# Minibinder variants against a STAS-like domain-containing protein

The target is a STAS-like domain-containing protein from Alphaproteobacteria; the sequence shown may be one domain of it.

Target sequence: MGKPVVVNVADKFGRFAAGRYRSDGPSSGQEFREEIAEPALAGGADVVLNMDGMLAFPASFLDEAFGGLVREAIRQGEDAQALIARITIVSSEDPFVAEMARRCMMQAMKNYRP

Starting binder, 66 residues: MSFSEFLRKLREYVDFVLENINSPDALLDAIAVVAMAYLRDPSFEELAREAIRRLREKYERVKAAQ

Modelled complex:
Amino acid sequence: MGKPVVVNVADKFGRFAAGRYRSDGPSSGQEFREEIAEPALAGGADVVLNMDGMLAFPASFLDEAFGGLVREAIRQGEDAQALIARITIVSSEDPFVAEMARRCMMQAMKNYRP
Amino acid sequence: MSFSEFLRKLREYVDFVLENINSPDALLDAIAVVAMAYLRDPSFEELAREAIRRLREKYERVKAAQ
């Protein structure tokens, strides 16, 4: 299908990333996954998530935001590896963020059993 | 990103967490964020120590309330 869906996360979600679940407070990885990432992926297009402009990326946020995407795909019987291949993470301000996010997805694919 | 811009962002992040986040695990993650930033650039040691002290104190309060 051609052009990817591009999301500028700091604009669409906000500049803060904190916590794993909505119950932890605002700007959680669960909120990001449910309100930003999953809707962007729903149409079947490839997705580019531009993380530049965000202030910080706690491990719990990344695990729920990105690991959670993979876990949800597995729960739905979807191909996790194909899902991961659709996602590009842009983090030019801190390339380690993209590496960590990818690690979260790979760990979820490797370890998650519904 | 300039050093002064990095410090401003880190300060804003810590303030956001202290004002909005009550999960013990999320508070520990914030401490880790500050610690990793300090290890990467020790020139802001005073800010890092103060941030960690404030975050640890909130962690203890939240744990005690559970």
């Amino acid at each position: 299908m051609g052009k990817p869906v591009v999301v500028n996360v700091a604009d669409k979600f906000g500049r803060f990333a904190a916590g794993r679940y909505r119950s932890d407070g605002p700007s959680s990885g669960q909120e990001f996954r449910e309100e930003i990432a999953e809707p962007a992926l729903a149409g079947g297009a490839d997705v580019v998530l531009n993380m530049d402009g965000m202030l910080a990326f706690p491990a719990s946020f990344l695990d729920e935001a990105f690991g959670g995407l993979v876990r949800e795909a597995i729960r739905q019987g979807e191909d996790a590896q194909a899902l991961i291949a659709r996602i590009t993470i842009v983090s030019s301000e801190d390339p380690f963020v993209a590496e960590m996010a990818r690690r979260c997805m790979m760990q979820a694919m490797k370890n998650y059993r519904p | 990103m300039s050093f002064s811009e990095f410090l401003r962002k880190l300060r804003e992040y810590v303030d956001f967490v202290l004002e909005n986040i009550n999960s013990p695990d999320a508070l520990l993650d914030a401490i880790a964020v500050v610690a990793m930033a300090y290890l990467r650039d020790p020139s802001f040691e005073e800010l890092a120590r103060e941030a960690i002290r404030r975050l640890r104190e909130k962690y203890e309060r939240v744990k005690a309330a559970q």

Structures and binding effects on this page are all computed, and none of them is an experimental finding.

1. The first variant is A26Y, on the binder's second helix. In the starting design, Ala26 makes only light contact with the target's Gly19. The substitution replaces a very small side chain with a large aromatic one that carries a hydroxyl. A26Y is disfavored by the calculation, and the starting design remains the running best. The model doesn't settle on a reliable placement for this variant, so there are no new contacts to read. A likely reason is bulk: tyrosine may need more room than this spot offers.

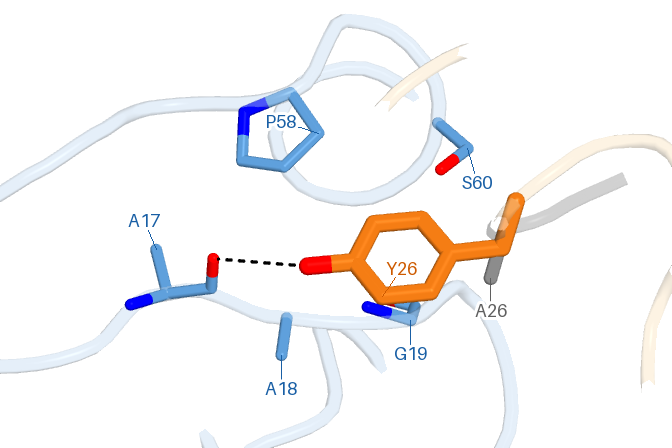
Close-up of A26Y, with the old side chain in gray, the new one in orange and target residues Ala17, Ala18, Gly19, Pro58 and Ser60 in blue. The close-ups each come from a single predicted structure, whose polar contacts are dashed; the text follows the consensus of the predictions, so the two can differ.

2. F16H changes a residue on the binder's first helix. The binder's Phe16 lies against three target residues: Phe16, Ala18 and Ser27. Histidine keeps an aromatic ring but is smaller and more polar. Computed binding stays about level, and the substitution is not carried forward. His16 still rests on the target's Phe16 and gains a hydrogen bond to Ser27. Elsewhere, the binder's Val33 picks up Ala56, while Lys9 loses its salt bridge with Glu93. The retained ring may be what keeps the two versions close.

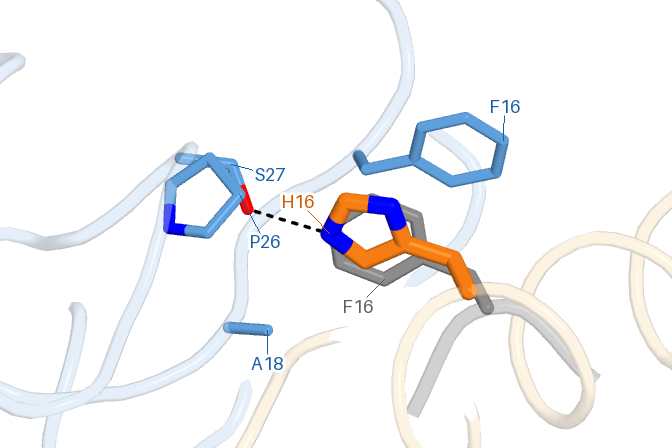
Close-up of F16H, with target residues Phe16, Ala18, Pro26 and Ser27.

3. V17D sits next door on the same helix. The binder's Val17 has slight contact with the target's Ala18, and the substitution swaps a greasy side chain for a negatively charged one. The variant underperforms the running best in silico, so Val17 stays. No trustworthy pose emerges for it, which leaves the new side chain's surroundings uncertain. One plausible reason is that a charged group is a poor replacement for a hydrophobic one beside an alanine.

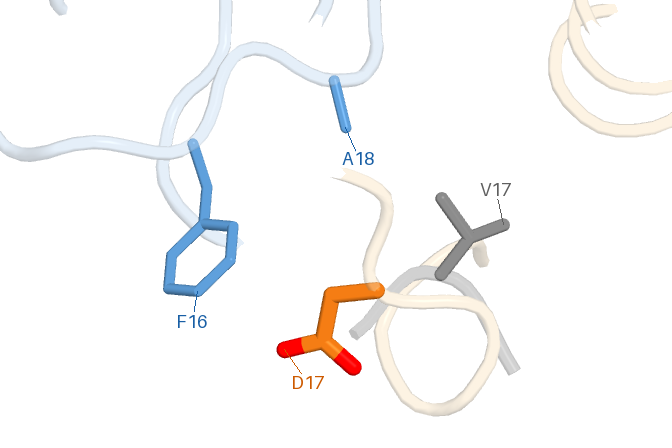
Close-up of V17D, with the variant laid onto the earlier design's pose and target residues Phe16 and Ala18 drawn.

4. R40N is on the binder's second helix, where Arg40 forms a salt bridge with the target's Asp94. Asparagine is shorter and uncharged, though still polar. Computed binding goes down, and Arg40 is retained. The model gives no dependable position for the variant. Since asparagine cannot form a salt bridge, losing the attraction between opposite charges probably contributes.

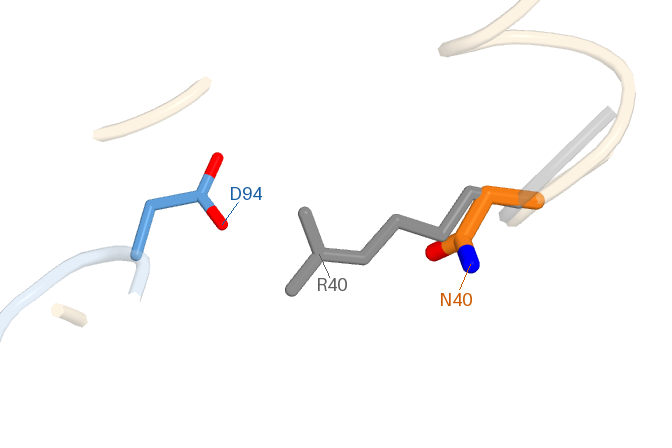
Close-up of R40N, with the variant laid onto the earlier design's pose and target residue Asp94 drawn.

5. Y13L returns to the first helix. The binder's Tyr13 lies against the target's Ala56 and Pro58. Leucine is also hydrophobic, but it has neither the ring nor the hydroxyl. The calculation disfavors this substitution, and the running best is still the starting design. The variant's predicted placement is too uncertain to list contacts. The outcome would fit a site that prefers a broad aromatic surface against alanine and proline.

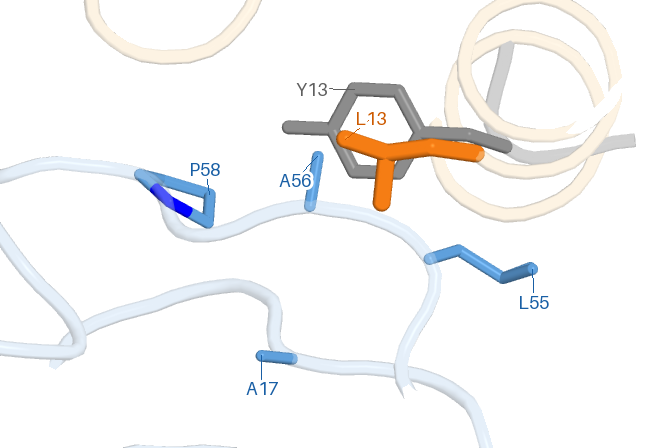
Close-up of Y13L, with target residues Ala17, Leu55, Ala56 and Pro58.

6. K9R exchanges one positively charged side chain for another. On the binder's first helix, Lys9 rests on the target's Leu55 and forms a salt bridge with Glu93. The variant strongly outperforms the starting design in silico, so K9R is carried forward and defines the new running best. Yet Arg9 shows the same two contacts, with Leu55 and Glu93, so the contact pattern alone doesn't account for so large a gain. Arginine's larger charged group may suit this pairing better, but that is only an inference.

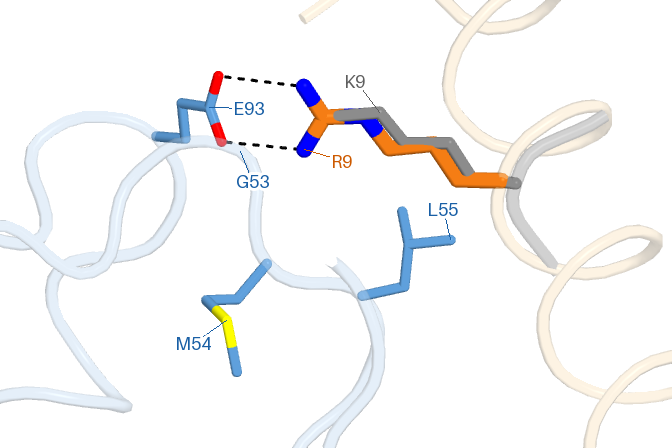
Close-up of K9R, with target residues Gly53, Met54, Leu55 and Glu93.

7. R40I revisits the second helix, now in the background that contains K9R. Arg40 again pairs with the target's Asp94 through a salt bridge. Isoleucine is hydrophobic and has no charge. Computed binding drops by a large margin, and Arg40 stays in place. Ile40 has no steady contact with the target, although the binder's Asp29 newly touches Pro58. As with asparagine at this position, the missing positive charge opposite Asp94 is a likely cause.

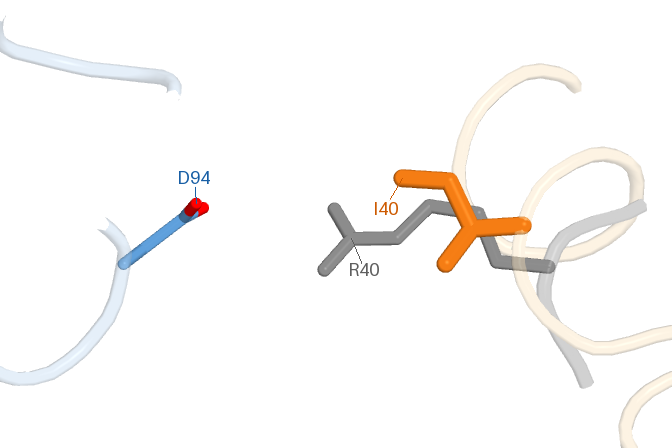
Close-up of R40I, with target residue Asp94.

8. R8V concerns a first-helix residue close to a charge of its own sign: the binder's Arg8 lies near the target's Arg15. Valine removes the binder's positive charge and shortens the side chain. The variant is disfavored by the calculation, and Arg8 is kept. Val8 makes no lasting contact with the target. Relieving a repulsion between like charges might be expected to help, so the contacts do not explain this result.

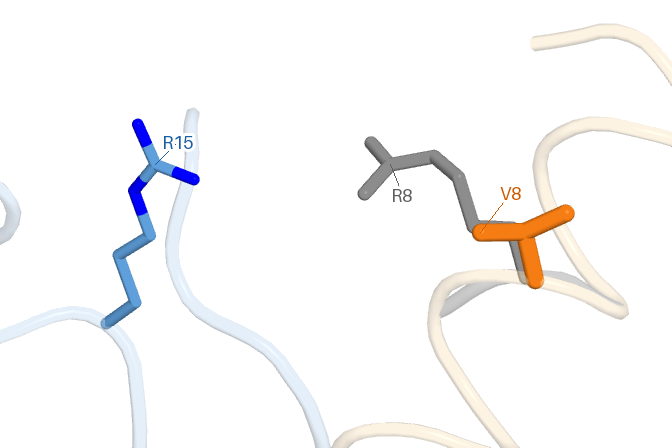
Close-up of R8V, with target residue Arg15.

9. Y13W places a larger aromatic side chain at a first-helix position already examined with leucine. In the running best, which carries K9R, the binder's Tyr13 rests on the target's Ala56. Computed binding goes up by a large margin, and Y13W joins K9R in the new running best. Trp13 reaches the target's Phe16, Ala56 and Pro58, and it forms a hydrogen bond to the backbone of Ala17. Around it, the binder's Phe6 and Leu10 now meet Leu55, and Glu12 meets the target's Phe16, while Ala26 loses contact with Asp24. Tryptophan's broader aromatic surface is the probable advantage.

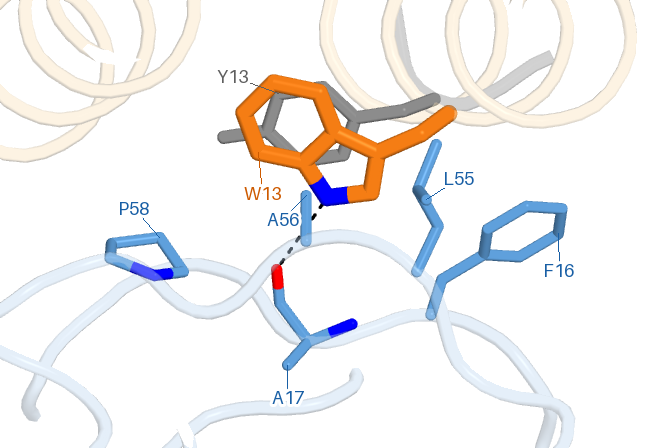
Close-up of Y13W, with target residues Phe16, Ala17, Leu55, Ala56 and Pro58.

10. F6R is near the start of the binder's first helix, where Phe6 lies against the target's Leu55. Arginine trades that aromatic side chain for a long, positively charged one. The variant is favored by the calculation, a plain improvement, and the running best now contains K9R + Y13W + F6R. Arg6 itself has no steady contact with the target. Instead, the binder's Met1 touches Glu93, and both Glu12 and Trp13 touch Leu55; Leu10 lets go of Leu55, and Trp13 lets go of the target's Phe16. The gain may come from this rearrangement of neighbors, since Arg6 shows no direct contact that would explain it.

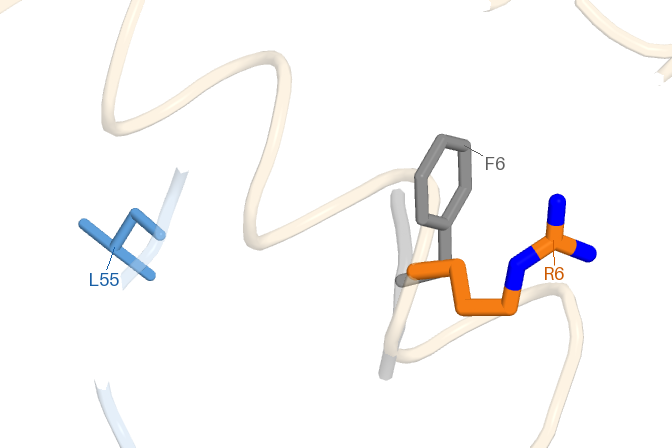
Close-up of F6R, with target residue Leu55.

11. E12Q removes a charge from the first helix while nearly preserving the side chain's size. The binder's Glu12 forms a salt bridge with the target's Arg15 and lies against Phe16 and Leu55. In silico, the variant performs much like the running best, which is left unchanged. Gln12 keeps its contacts with Phe16 and Leu55 but not the salt bridge, and the binder's Arg9 now sits close to the like-charged Arg15. The preserved contacts may offset what the lost charge pairing contributed.

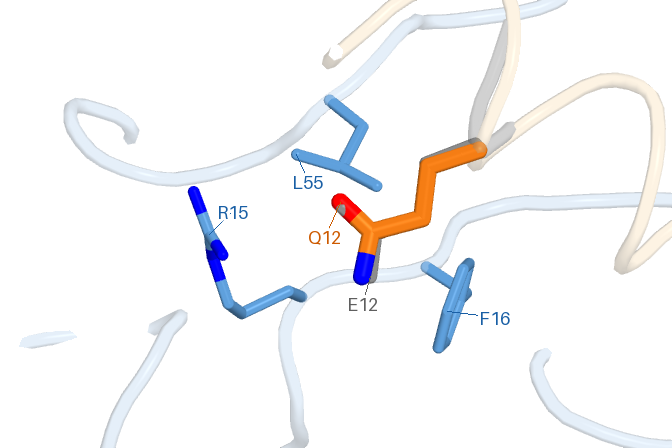
Close-up of E12Q, with target residues Arg15, Phe16 and Leu55.

12. F16H appears again, this time alongside K9R + Y13W + F6R. In this background the binder's Phe16 touches the target's Phe16, Pro26 and Ser27. Histidine once more offers a smaller, more polar ring. The calculation finds no clear difference, and Phe16 is retained. His16 keeps only the contact with the target's Phe16, without the hydrogen bond to Ser27 seen in the earlier background. Keeping an aromatic ring against that phenylalanine may be enough to hold computed binding level.

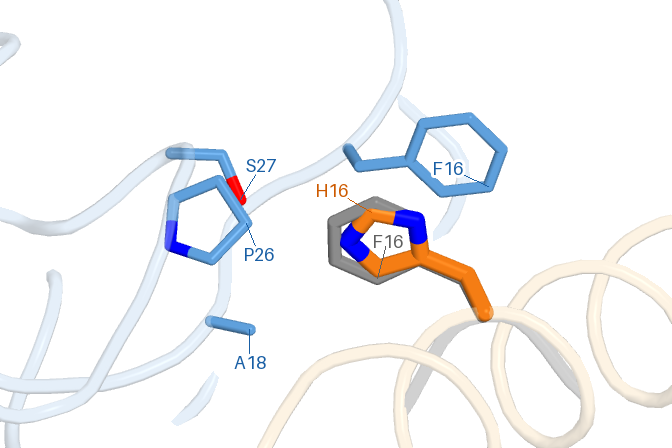
Close-up of F16H in the later background, with target residues Phe16, Ala18, Pro26 and Ser27.

13. I21G lies in the loop that follows the binder's first helix. Ile21 rests against the target's Ala18, Gly25 and Pro26. Glycine has no side chain beyond a hydrogen. This variant falls far behind the running best in silico, and Ile21 stays. Gly21 has just a slight contact with Asp24, and all three earlier contacts are gone. Losing the hydrophobic side chain that covered this patch is the likely reason.

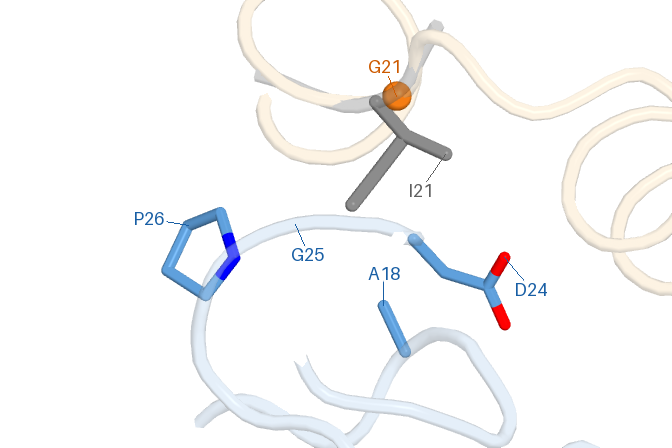
Close-up of I21G, with target residues Ala18, Asp24, Gly25 and Pro26.

14. F16Y adds a hydroxyl to the aromatic ring at binder position 16. As before, Phe16 lies against the target's Phe16, Pro26 and Ser27. Computed binding is essentially unchanged, and the substitution is not adopted. Tyr16 still rests on the target's Phe16 and gains a hydrogen bond to Ser27, while the binder's Ile21 loses its contact with Gly25. Like histidine here, tyrosine keeps the ring, which may matter more than the added polar group.

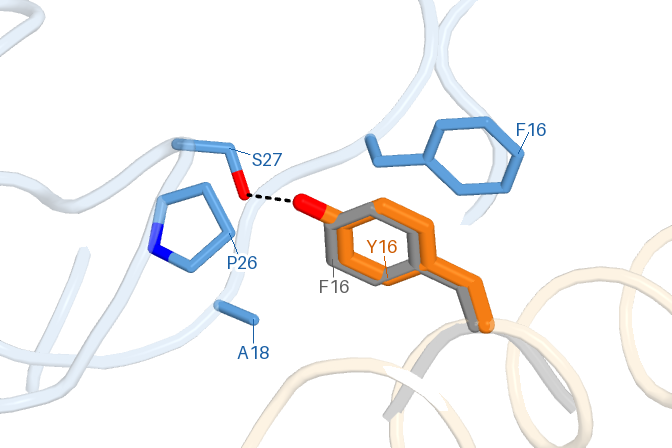
Close-up of F16Y, with target residues Phe16, Ala18, Pro26 and Ser27.

15. E12L puts a hydrophobic side chain where the binder's Glu12 pairs with the target's Arg15 and lies against Phe16 and Leu55. The negative charge goes, and the new side chain is greasy. The variant comes out level with the running best in the calculation, and Glu12 remains. Leu12 has only slight contact with Phe16 and Leu55, and the binder's Arg9 comes near the like-charged Arg15. The salt bridge seems to add little on balance, perhaps because forming it means giving up contact with water.

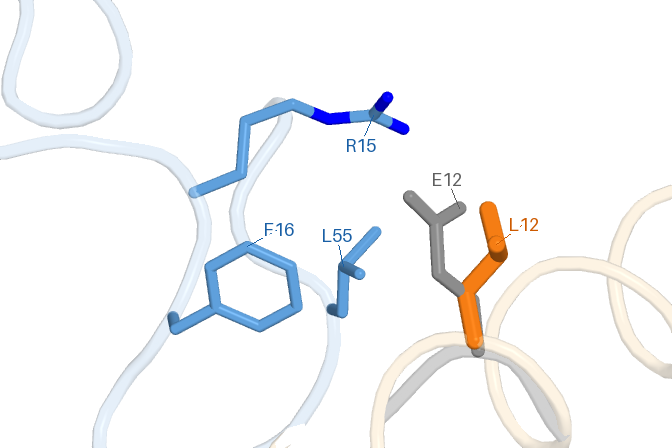
Close-up of E12L, with target residues Arg15, Phe16 and Leu55.

16. E12V tests a shorter hydrophobic side chain at the same place. Glu12 still has its salt bridge with the target's Arg15 and its contacts with Phe16 and Leu55. Once more the calculation shows no meaningful change, and the running best stands. Val12 rests against Phe16 and Leu55 but has no charge to offer Arg15. Along with glutamine and leucine, this suggests that a negative charge at position 12 is not essential in the model.

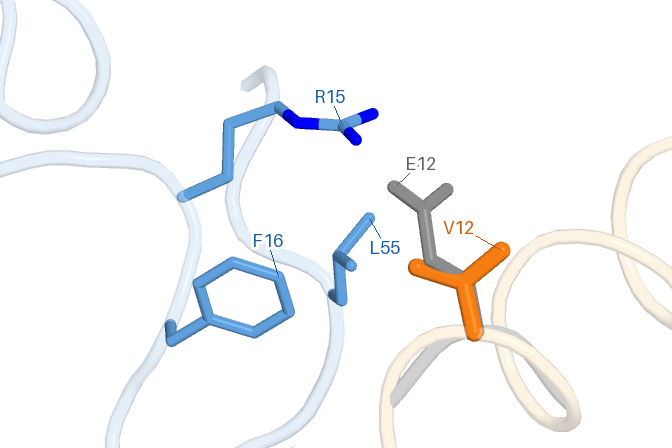
Close-up of E12V, with target residues Arg15, Phe16 and Leu55.

17. D29R reverses the charge at a second-helix position. The binder's Asp29 forms a hydrogen bond to the target's Ser60, and arginine is both longer and positively charged. Computed binding falls sharply, so Asp29 is retained. The model finds no reliable pose for the variant, and the fate of the Ser60 contact cannot be read from it. The change in size and charge probably disrupts a position suited to a compact acid.

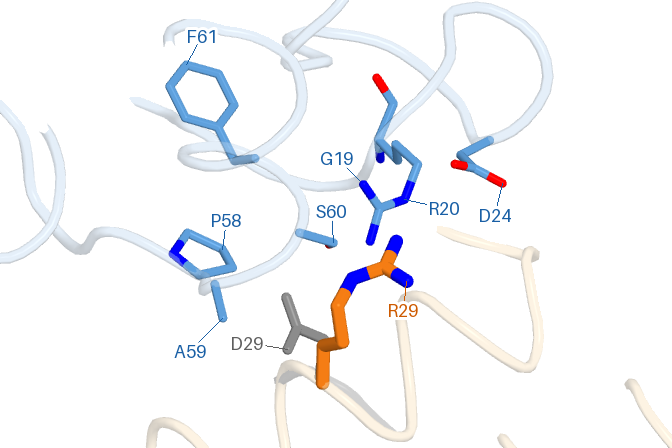
Close-up of D29R, with the variant laid onto the earlier design's pose and target residues Gly19, Arg20, Asp24, Pro58, Ala59, Ser60 and Phe61 drawn.

18. S23Y is in the loop between the binder's first two helices. Ser23 touches the target's Asp24 and forms a hydrogen bond to it. Tyrosine keeps a hydroxyl but places it at the end of a much larger aromatic side chain. The variant underperforms in silico, and Ser23 stays. Tyr23 still lies against Asp24, but the hydrogen bond is absent. That lost polar contact is a reasonable explanation for the decline.

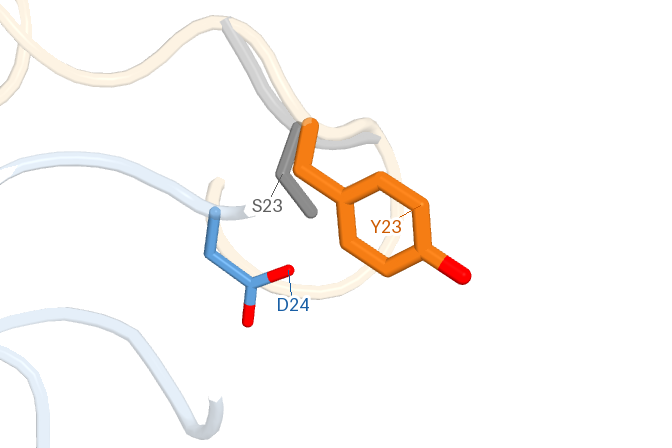
Close-up of S23Y, with target residue Asp24.

19. N20Q lengthens a polar side chain near the end of the binder's first helix. Asn20 rests against the target's Pro26, and glutamine carries the same amide group on a longer chain. The calculation rates the two versions about equally, and Asn20 is kept. Gln20 also rests against Pro26. The shared contact and similar polarity fit the lack of change.

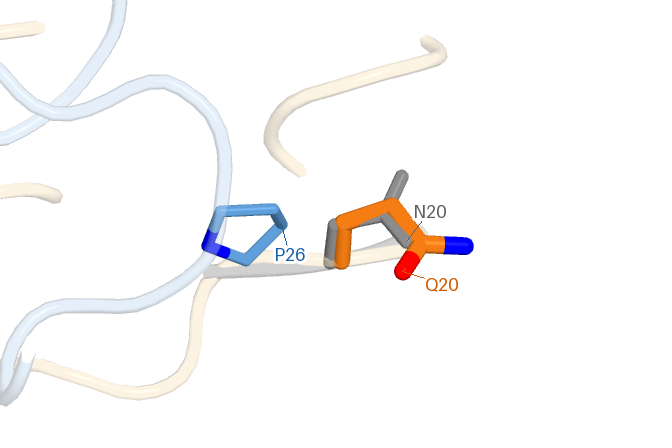
Close-up of N20Q, with target residue Pro26.

The overall best is the starting design with K9R + Y13W + F6R, and its computed binding is far above that of the start.

Final binder: MSFSERLRRLREWVDFVLENINSPDALLDAIAVVAMAYLRDPSFEELAREAIRRLREKYERVKAAQ

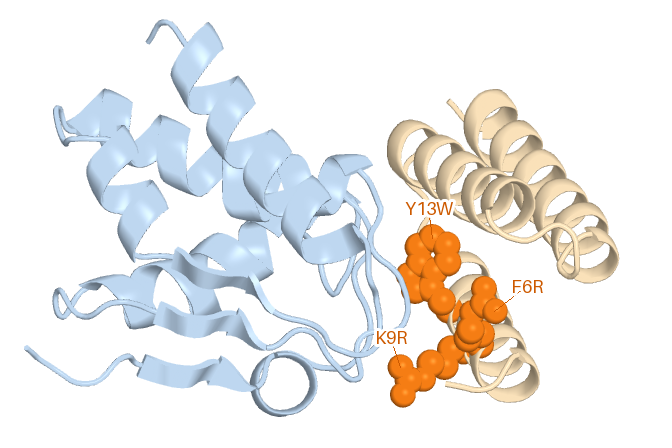
The whole final complex, with the target in pale blue, the binder in pale orange and the side chains that differ from the start shown as orange spheres.

## What this target wants from a binder

The predictions favor a first helix that combines aromatic surface with positive charge. At position 13, a large aromatic side chain is preferred: tryptophan improves on tyrosine, while leucine does worse than tyrosine. In the final model, Trp13 covers the target's Leu55, Ala56 and Pro58 and bonds to the backbone of Ala17. At position 9, arginine is favored over lysine beside Leu55 and Glu93, although their listed contacts match. Arginine also outperforms phenylalanine at position 6, apparently without touching the target itself.

Position 16 accepts phenylalanine, histidine or tyrosine about equally, so an aromatic ring against the target's Phe16 seems sufficient; nonaromatic choices are untested. Position 12 tolerates glutamate, glutamine, leucine and valine, and position 20 accepts asparagine or glutamine. These are places where other design needs could guide the choice.

In the loop, the predictions favor a hydrophobic side chain at position 21, over Ala18, Gly25 and Pro26, and a small serine at position 23, bonded to Asp24. On the second helix, they favor Asp29 near Ser60 and Arg40, which pairs with Asp94 in the earlier models and rests on Phe96 in the final one.

The substitutions to avoid are glycine at position 21, arginine at position 29, and uncharged replacements at position 40. Tyrosine at position 26 and aspartate at position 17 are also disfavored, though their poses are uncertain. Arg8 is best kept as well, even though the contacts give no clear reason.